A surface crowded with lysines and arginines poses an awkward chemical problem: a binder must accommodate long, charged side chains that are comfortable in water, while finding nonpolar groups and exposed backbone to hold. The site considered here, on large ribosomal subunit protein bL17 from Candidatus Gottesmanbacteria, was such a surface.

Target sequence: MKHRVFGKKLNRDIKERKALFRNLINSLIIYGRIKTTLAKAKAIRSLIEKLVTKAKDGSRSQVNQIASFLTRKEPVKKLVNEIAPRFKDKIGGYIRMVRIGKRQGDNAEVVMMEWTAPPAPQTPLKPASAKSTDKKNAEKPKKVKTEKKK

Starting nanobody (VHH) sequence: QVQLVESGGGLVQAGGSLRLSCTASGRTDSIEDGAWFRQAPGKERDRVSAIYGGGGRTWYHDSVKGRFTISRDNAKNTVYLQMNSLKPEDTAVYYCAALFLEDKETEEYEQYWGQGTQVTVSS

Structure prediction before any mutation:
């Protein structure tokens, strides 16, 4: 039965796509850039734009919607407190795609997705963070979001 | 090259209405996303409303929901802000922002600003 087969495949594909997109977006938020195929990068651009827009609003309702999608506390905090403020006066174009080349096997075009705002300052104040709760909190107030590069 | 021209600002009594327009020139392609910002004296510029993509998905700041409506006319490359039930706290310079696609392959965009139009709401 055509509809039954398509219905099952479509429902599984939706769940798999959502999980894939969530993982890519969480990684982008946490690491500041990701490698992926051009097709996947284009597919998630709209979602990223919507999430940044919600994060710039910053209301409790908007942050809850972000948290519902990302499901992880750390990316939500970083998006709202560190990344979104960089784009206060932008209405879009938060992401660029830098071509890297084609992947072996299937020749898929691979890109680096990254934020268009300058990277947050990586001060020598501390090395790459260990998985300590104290270290996660150490970054929030001092200087990260006050450094704007032109 | 790209210029955004705002119009429709002015003085109005509380409870009144104004319609702002923002027309882009210097491009043959349509605005991808449009927005209105406002800046009251001594305050930071705040986003008021935005309209995204060809589907016309909109966003409104909580302080203007239900009173303001953003819309667009792609044939005229124009973004509108209908402002109803105006309050003195809506007094500000209103700025149009528009986003254009610069490179479809990399999805690079450029944002442009208008010069602003004054809106003054008297008690």
């Amino acid at each position: 039965m055509k509809h039954r087969v398509f219905g099952k495949k479509l429902n599984r594909d939706i769940k798999e796509r959502k999980a894939l997109f969530r993982n890519l977006i969480n990684s982008l938020i946490i690491y500041g850039r990701i490698k992926t195929t051009l097709a996947k990068a284009k597919a998630i651009r709209s979602l990223i734009e919507k999430l940044v827009t919600k994060a710039k609003d910053g209301s409790r309702s908007q942050v809850n919607q972000i948290a519902s999608f990302l499901t992880r506390k750390e990316p939500v905090k970083k998006l709202v407190n560190e990344i979104a403020p960089r784009f206060k006066d932008k209405i879009g174009g938060y992401i660029r795609m830098v071509r890297i080349g084609k992947r072996q096997g299937d020749n898929a075009e691979v890109v680096m997705m990254e934020w268009t705002a300058p990277p947050a300052p990586q001060t020598p104040l501390k090395p790459a963070s260990a998985k300590s709760t104290d270290k996660k909190n150490a970054e929030k107030p001092k200087k990260v979001k006050t450094e704007k590069k032109k | 090259q790209v210029q955004l021209v705002e119009s429709g600002g002015g003085l109005v009594q509380a409870g009144g209405s104004l319609r702002l327009s923002c027309t882009a020139s210097g491009r043959t392609d349509s605005i991808e996303d449009g927005a209105w910002f406002r800046q009251a004296p001594g305050k930071e510029r705040d986003r008021v409303s935005a309209i995204y993509g060809g589907g016309g998905r909109t966003w409104y700041h909580d302080s203007v929901k239900g009173r303001f409506t953003i819309s667009r006319d792609n044939a005229k490359n124009t973004v509108y802000l209908q402002m109803n039930s105006l309050k003195p706290e809506d007094t500000a310079v209103y700025y149009c922002a528009a986003l254009f696609l610069e490179d479809k392959e990399t999805e690079e965009y450029e944002q442009y600003w208008g010069q602003g139009t004054q809106v003054t709401v008297s008690s």

All structures and outcomes below were predicted by a structural model, and none was verified by measurement. Numbering is sequential along each chain rather than following an antibody scheme. Each mutant was made from the running best, initially the starting nanobody.

## Mutant 1: A35L and R57V

A35L and R57V in the binder were expected to lower affinity for the target sharply. In CDR1, Ala35 had rested against target Ile91, while Arg57 in CDR2 only grazed target Lys50. The mutant could not be placed reliably on the target. Leucine may have been too bulky beside Ile91, but the two mutations were not separated.

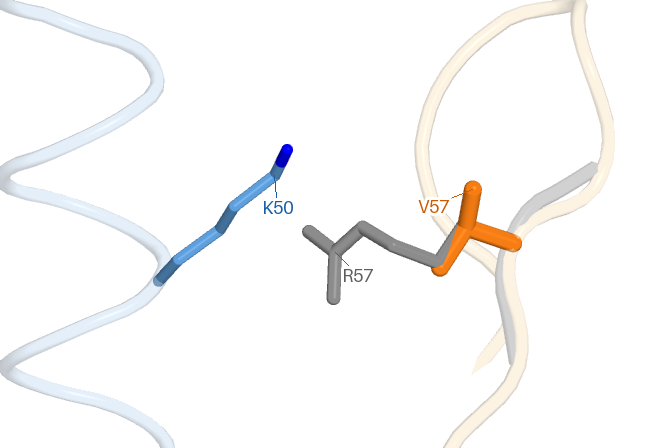
R57V near target Lys50, overlaid on the earlier pose, with the old side chain gray, the new one orange and the target residue blue. Each close-up shows one of several predicted models, with close polar atoms joined by dashes; the description keeps to bonds found in a majority of the models.

## Mutant 2: Y52L, R57N and A98I

With Y52L, R57N and A98I, the modelled binder appeared to bind less tightly. Tyr52 in CDR2 had lain against target Thr53, whereas leucine only brushed Thr53 and Ile91. Binder Asn57 found no lasting partner, and position 98 in CDR3 stayed at the fringe of target Ile91. Losing the broad aromatic ring was one plausible cost.

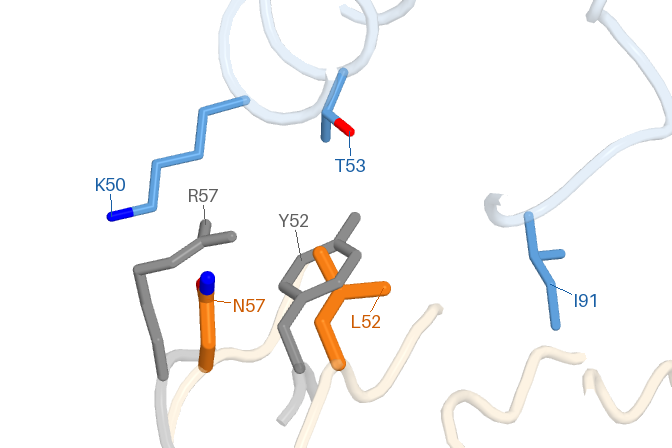
Y52L and R57N with target Lys50, Thr53 and Ile91.

## Mutant 3: Y52F, A97L and E105D

Once Y52F, A97L and E105D were introduced, binding was expected to fall far below the running best. No dependable pose emerged. In CDR3, Glu105 had formed a salt bridge and a backbone hydrogen bond with target Arg99, and Ala97 had skimmed target Ile91. A shorter acid, extra bulk near Ile91 or removal of the binder's Tyr52 hydroxyl could each have contributed.

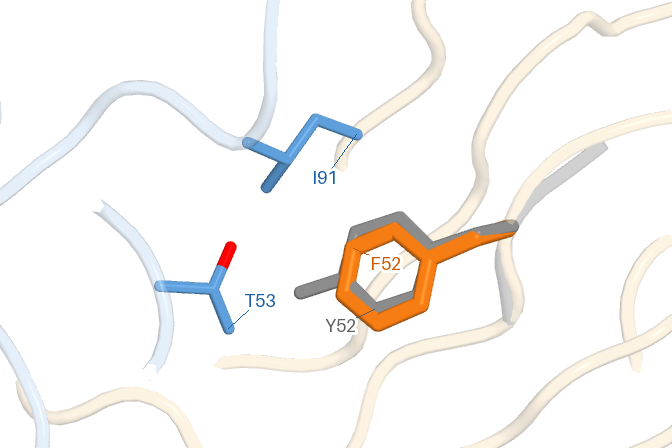
Y52F overlaid on the earlier pose, with target Thr53 and Ile91.

## Mutant 4: D33N and K104E

The D33N and K104E mutant was predicted to bind the target far better. In CDR1, Asn33 kept aspartate's packing against target Ile91 and added a hydrogen bond to its backbone. An amide can donate a hydrogen bond, which a charged carboxylate cannot. In CDR3, Lys104 had lacked a steady partner and Glu104 only grazed target Lys42, though the charge reversal may have suited this basic surface. Neither mutation was tested alone, and both were carried forward.

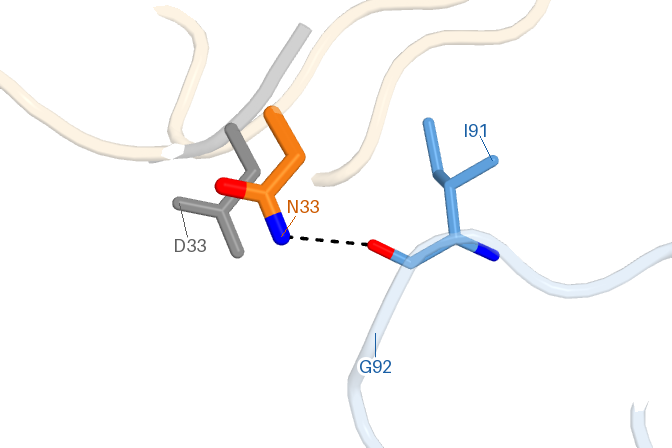
D33N with target Ile91 and Gly92.

## Mutant 5: Y52F, G53S and R57E

In the Y52F, G53S and R57E mutant, predicted recognition of the target was poorer. Within CDR2, Phe52 still leaned on target Thr53, Ser53 was as unengaged as the glycine, and Glu57 replaced arginine's faint touch on Thr53 with packing and a salt bridge to target Lys50. Binder Ala97 and Gln111 also gained packing against target Ile91. These favorable-looking contacts did not explain the decline.

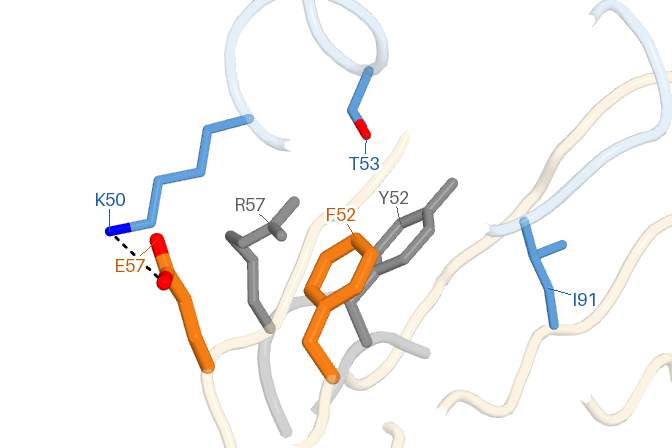
Y52F and R57E with target Lys50, Thr53 and Ile91.

## Mutant 6: Y52F

The Y52F mutant was predicted to bind less avidly than the running best. Without its hydroxyl, the ring lost its packing against target Thr53 and only brushed target Ile91. This single mutation suggested that, in this version of CDR2, the hydroxyl helped seat the ring.

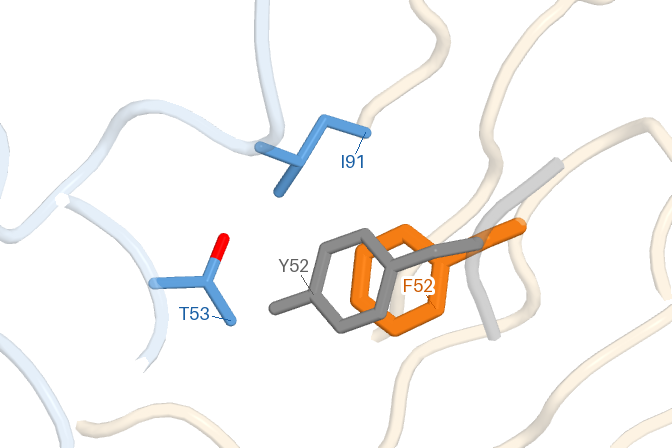
Y52F with target Thr53 and Ile91.

## Mutant 7: A35P, T106S and E107D

A35P, T106S and E107D in the binder were expected to lower affinity greatly. Previously, binder Ala35 had touched target Ile91, Thr106 had rested on target Arg99, and Glu107 had lain against target Lys42 and Arg45, forming a salt bridge with the latter. The mutant had no reliable pose. Proline might have distorted the backbone beside Ile91, although the shortened CDR3 side chains could also have mattered.

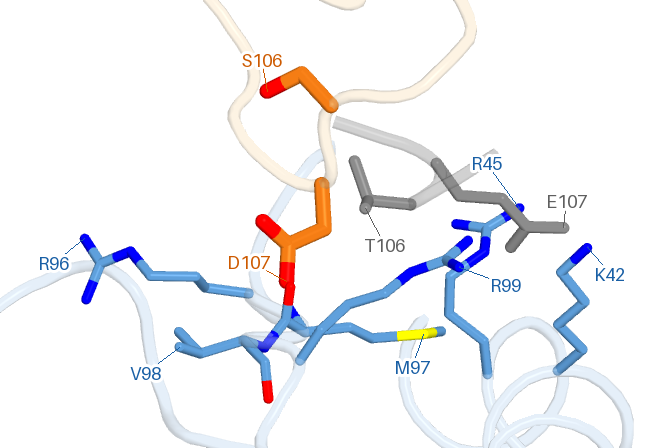
E107D and T106S overlaid on the earlier pose, with target Lys42, Arg45, Met97 and Arg99.

## Mutant 8: G34S, Y52F and E107D

With G34S, Y52F and E107D, the modelled binder appeared to bind less tightly. Binder Ser34, like glycine, hardly reached target Ile91. Asp107 kept the salt bridge to target Arg45 and exchanged packing against target Lys42 for Met97, while binder Tyr109 lost its packing against that arginine. Phe52 again slipped off target Thr53, so Y52F alone might have accounted for the decline.

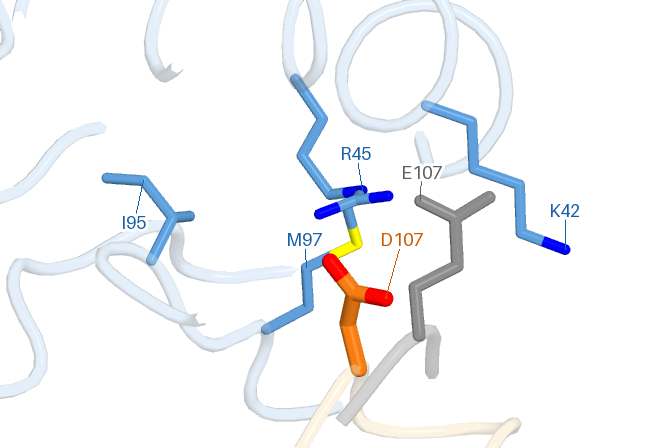
E107D with target Lys42, Arg45, Ile95 and Met97.

## Mutant 9: Y52F, G56I and R57E

Once Y52F, G56I and R57E were introduced, binding was expected to increase relative to the running best. Phe52 now nestled against target Glu49, Lys50 and Thr53, and Glu57 formed a salt bridge with Lys50. Elsewhere, binder Asn33 gained a hydrogen bond to Glu49, binder Arg47 bonded to the Thr53 backbone, and binder Trp59 packed against Thr53, although Tyr109 lost its packing against target Arg45.

Mutant 5 had also contained Y52F and R57E, but with G53S instead of G56I. Ile56 made no steady target contact, so it may have acted by shaping CDR2, though it was never tested alone. All three mutations were carried forward.

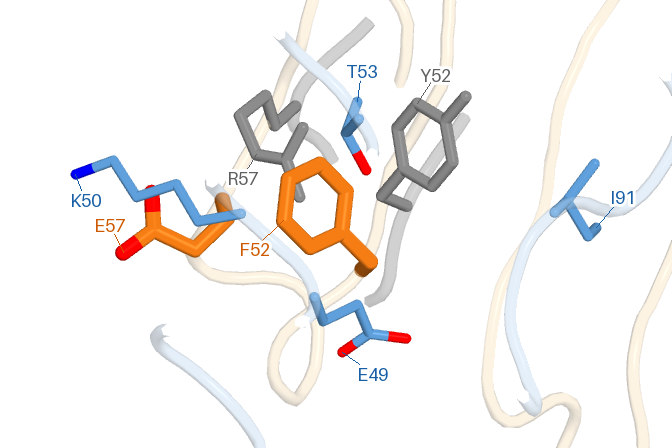
Y52F and R57E with target Glu49, Lys50, Thr53 and Ile91.

## Mutant 10: N33Q, G53S and W59K

The N33Q, G53S and W59K mutant was predicted to bind far worse. The longer Gln33 still touched target Ile91 but lost the hydrogen bonds to its backbone and to target Glu49. In CDR2, Trp59 had covered target Thr53 and Asp57, whereas lysine scarcely reached Thr53, and Ser53 had no lasting partner. New CDR3 contacts with target Arg45 and Arg99 apparently could not offset the losses, which plausibly reflected both an overlong amide and a missing ring.

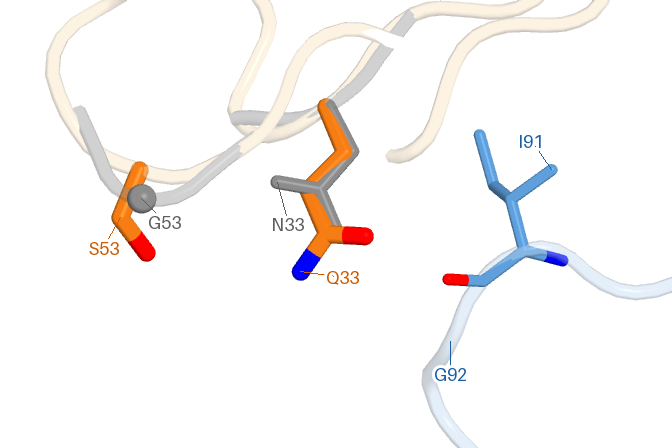
N33Q and G53S with target Ile91 and Gly92, the earlier binder overlaid on the new pose.

## Mutant 11: G53S

In the G53S mutant, predicted recognition of the target was essentially unchanged. Serine turned glycine's glancing contact with target Glu49 into a hydrogen bond, while the binder's framework Arg45 lost its backbone hydrogen bond to target Lys88. The changes may have cancelled, and a new hydrogen bond often merely replaces one with water. The running best kept Gly53.

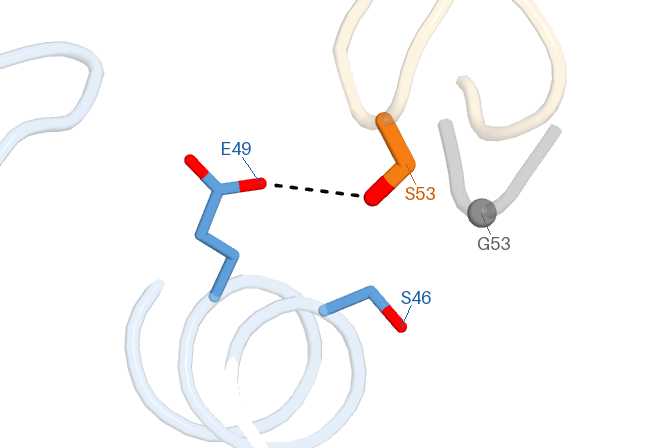
G53S with target Ser46 and Glu49.

## Mutant 12: N33T, F52I and E57D

The N33T, F52I and E57D mutant was predicted to bind much less avidly than the running best. Binder Thr33 kept its packing but lost the hydrogen bonds to target Glu49 and Ile91. Ile52 lost the ring's contacts with target Glu49, Lys50 and Thr53, and the binder's shorter Asp57 no longer formed the salt bridge to Lys50. Each replacement kept its broad chemical class, suggesting that shape and reach mattered, though the individual costs were unknown.

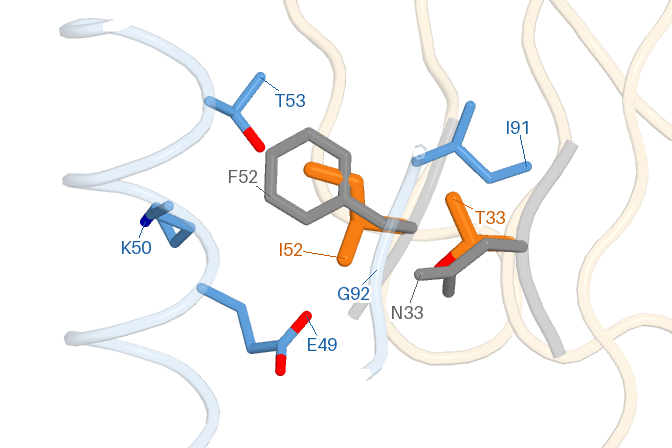
N33T and F52I with target Glu49, Lys50, Thr53, Ile91 and Gly92.

## Mutant 13: L99Q

L99Q in the binder was expected to lower affinity for the target. In CDR3, glutamine preserved leucine's packing against target Ile91 and Gly92 and added a hydrogen bond to the Gly92 backbone. Binder Glu108 also gained a salt bridge with target Arg96. However, binder Asn33 lost its hydrogen bonds to the target, and framework Phe37 came away from Ile91. A polar group here probably unsettled the cluster around that isoleucine.

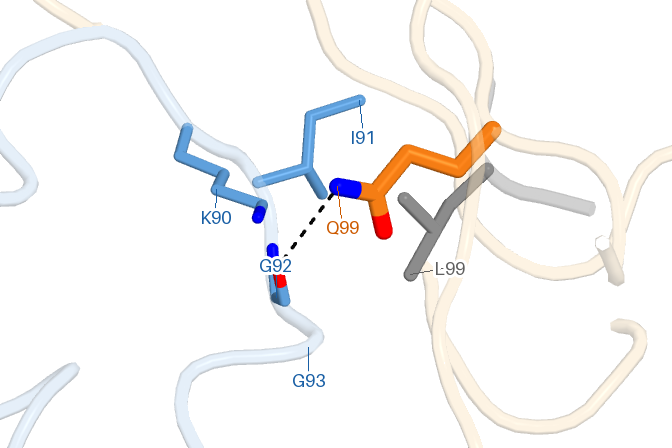
L99Q with target Lys90, Ile91, Gly92 and Gly93.

## Mutant 14: G34A and E107R

With G34A and E107R, the modelled binder appeared to bind far less tightly. Ala34 remained marginal to target Ile91. Arg107 still lay against target Arg45 and Met97 and made a backbone hydrogen bond to Arg45, but the salt bridge became a close meeting of positive charges. The pose shifted, and hydrogen bonds from binder Asn33 to target Glu49 and from binder Arg47 to target Thr53 disappeared. Repulsion was a likely cause, although G34A could not be excluded.

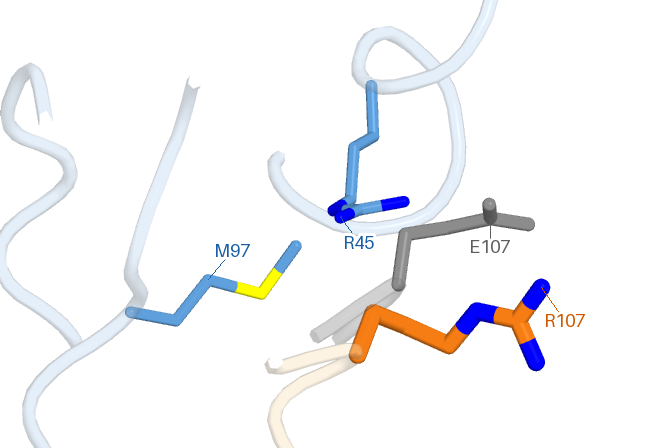
E107R with target Arg45 and Met97, the earlier binder overlaid on the new pose.

## Mutant 15: E107G

Once E107G was introduced, binding was expected to increase relative to the running best. Glycine gave up the salt bridge to target Arg45 and the packing against it and Met97, only grazing target Arg96 and Thr116. The pose shifted: Glu32 in CDR1 now paired with target Arg45, Phe52 reached target Ser46, and binder Arg47 moved its hydrogen bond from the backbone of target Thr53 to that of Lys88. Some other framework contacts with target Lys88 and Asp89 were lost. Glycine's small size or flexibility may have allowed a better overall fit while other acids met the arginine. E107G was retained.

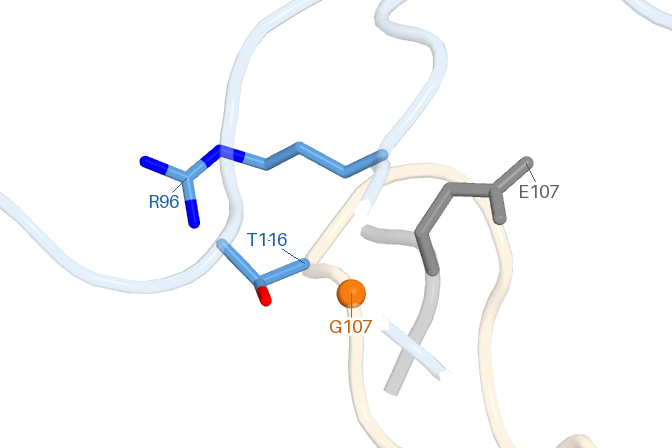
E107G with target Arg96 and Thr116, the earlier binder overlaid on the new pose.

## The resulting design

Mutant 15 was the overall best, carrying D33N, Y52F, G56I, R57E, K104E and E107G. It was predicted to bind far better than the starting nanobody, with a confidently modelled interface.

Final sequence: QVQLVESGGGLVQAGGSLRLSCTASGRTDSIENGAWFRQAPGKERDRVSAIFGGGIETWYHDSVKGRFTISRDNAKNTVYLQMNSLKPEDTAVYYCAALFLEDEETGEYEQYWGQGTQVTVSS

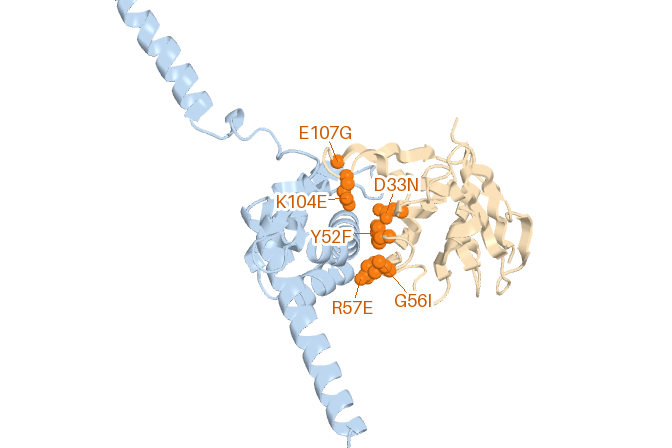
The whole final complex, with the target pale blue, the binder pale orange and side chains that differ from the start as orange spheres.

## What this target wants from a binder

The predictions favored a snug enclosure of target Ile91 by binder Ala35, Phe37, Ala97 and Leu99. Amides completed it, with binder Asn33 and Gln111 bonding to the Ile91 backbone and Asn33 also reaching target Glu49. Against the target helix bearing Thr53, they favored aromatic rings at binder positions 52 and 59, and Glu57 reaching target Lys50. Phe52 improved on the tyrosine design only in the company of Ile56 and Glu57.

Around target Arg45, the predictions favored acids at binder positions 32 and 104, with glycine at 107. Binder Glu104, Glu105 and Tyr109 also bonded to the backbone of the target strand from Ile95 to Arg99.

They disfavored polar glutamine at binder position 99. On the weaker evidence of combined mutations, they also argued against positive charge at 107, bulk at 35 or 97, proline at 35, nonaromatic residues at 52 or 59, a shorter acid at 57, and glutamine or threonine at 33. An added hydrogen bond or salt bridge did not by itself ensure better predicted binding, so each is best judged alongside the rest of the interface.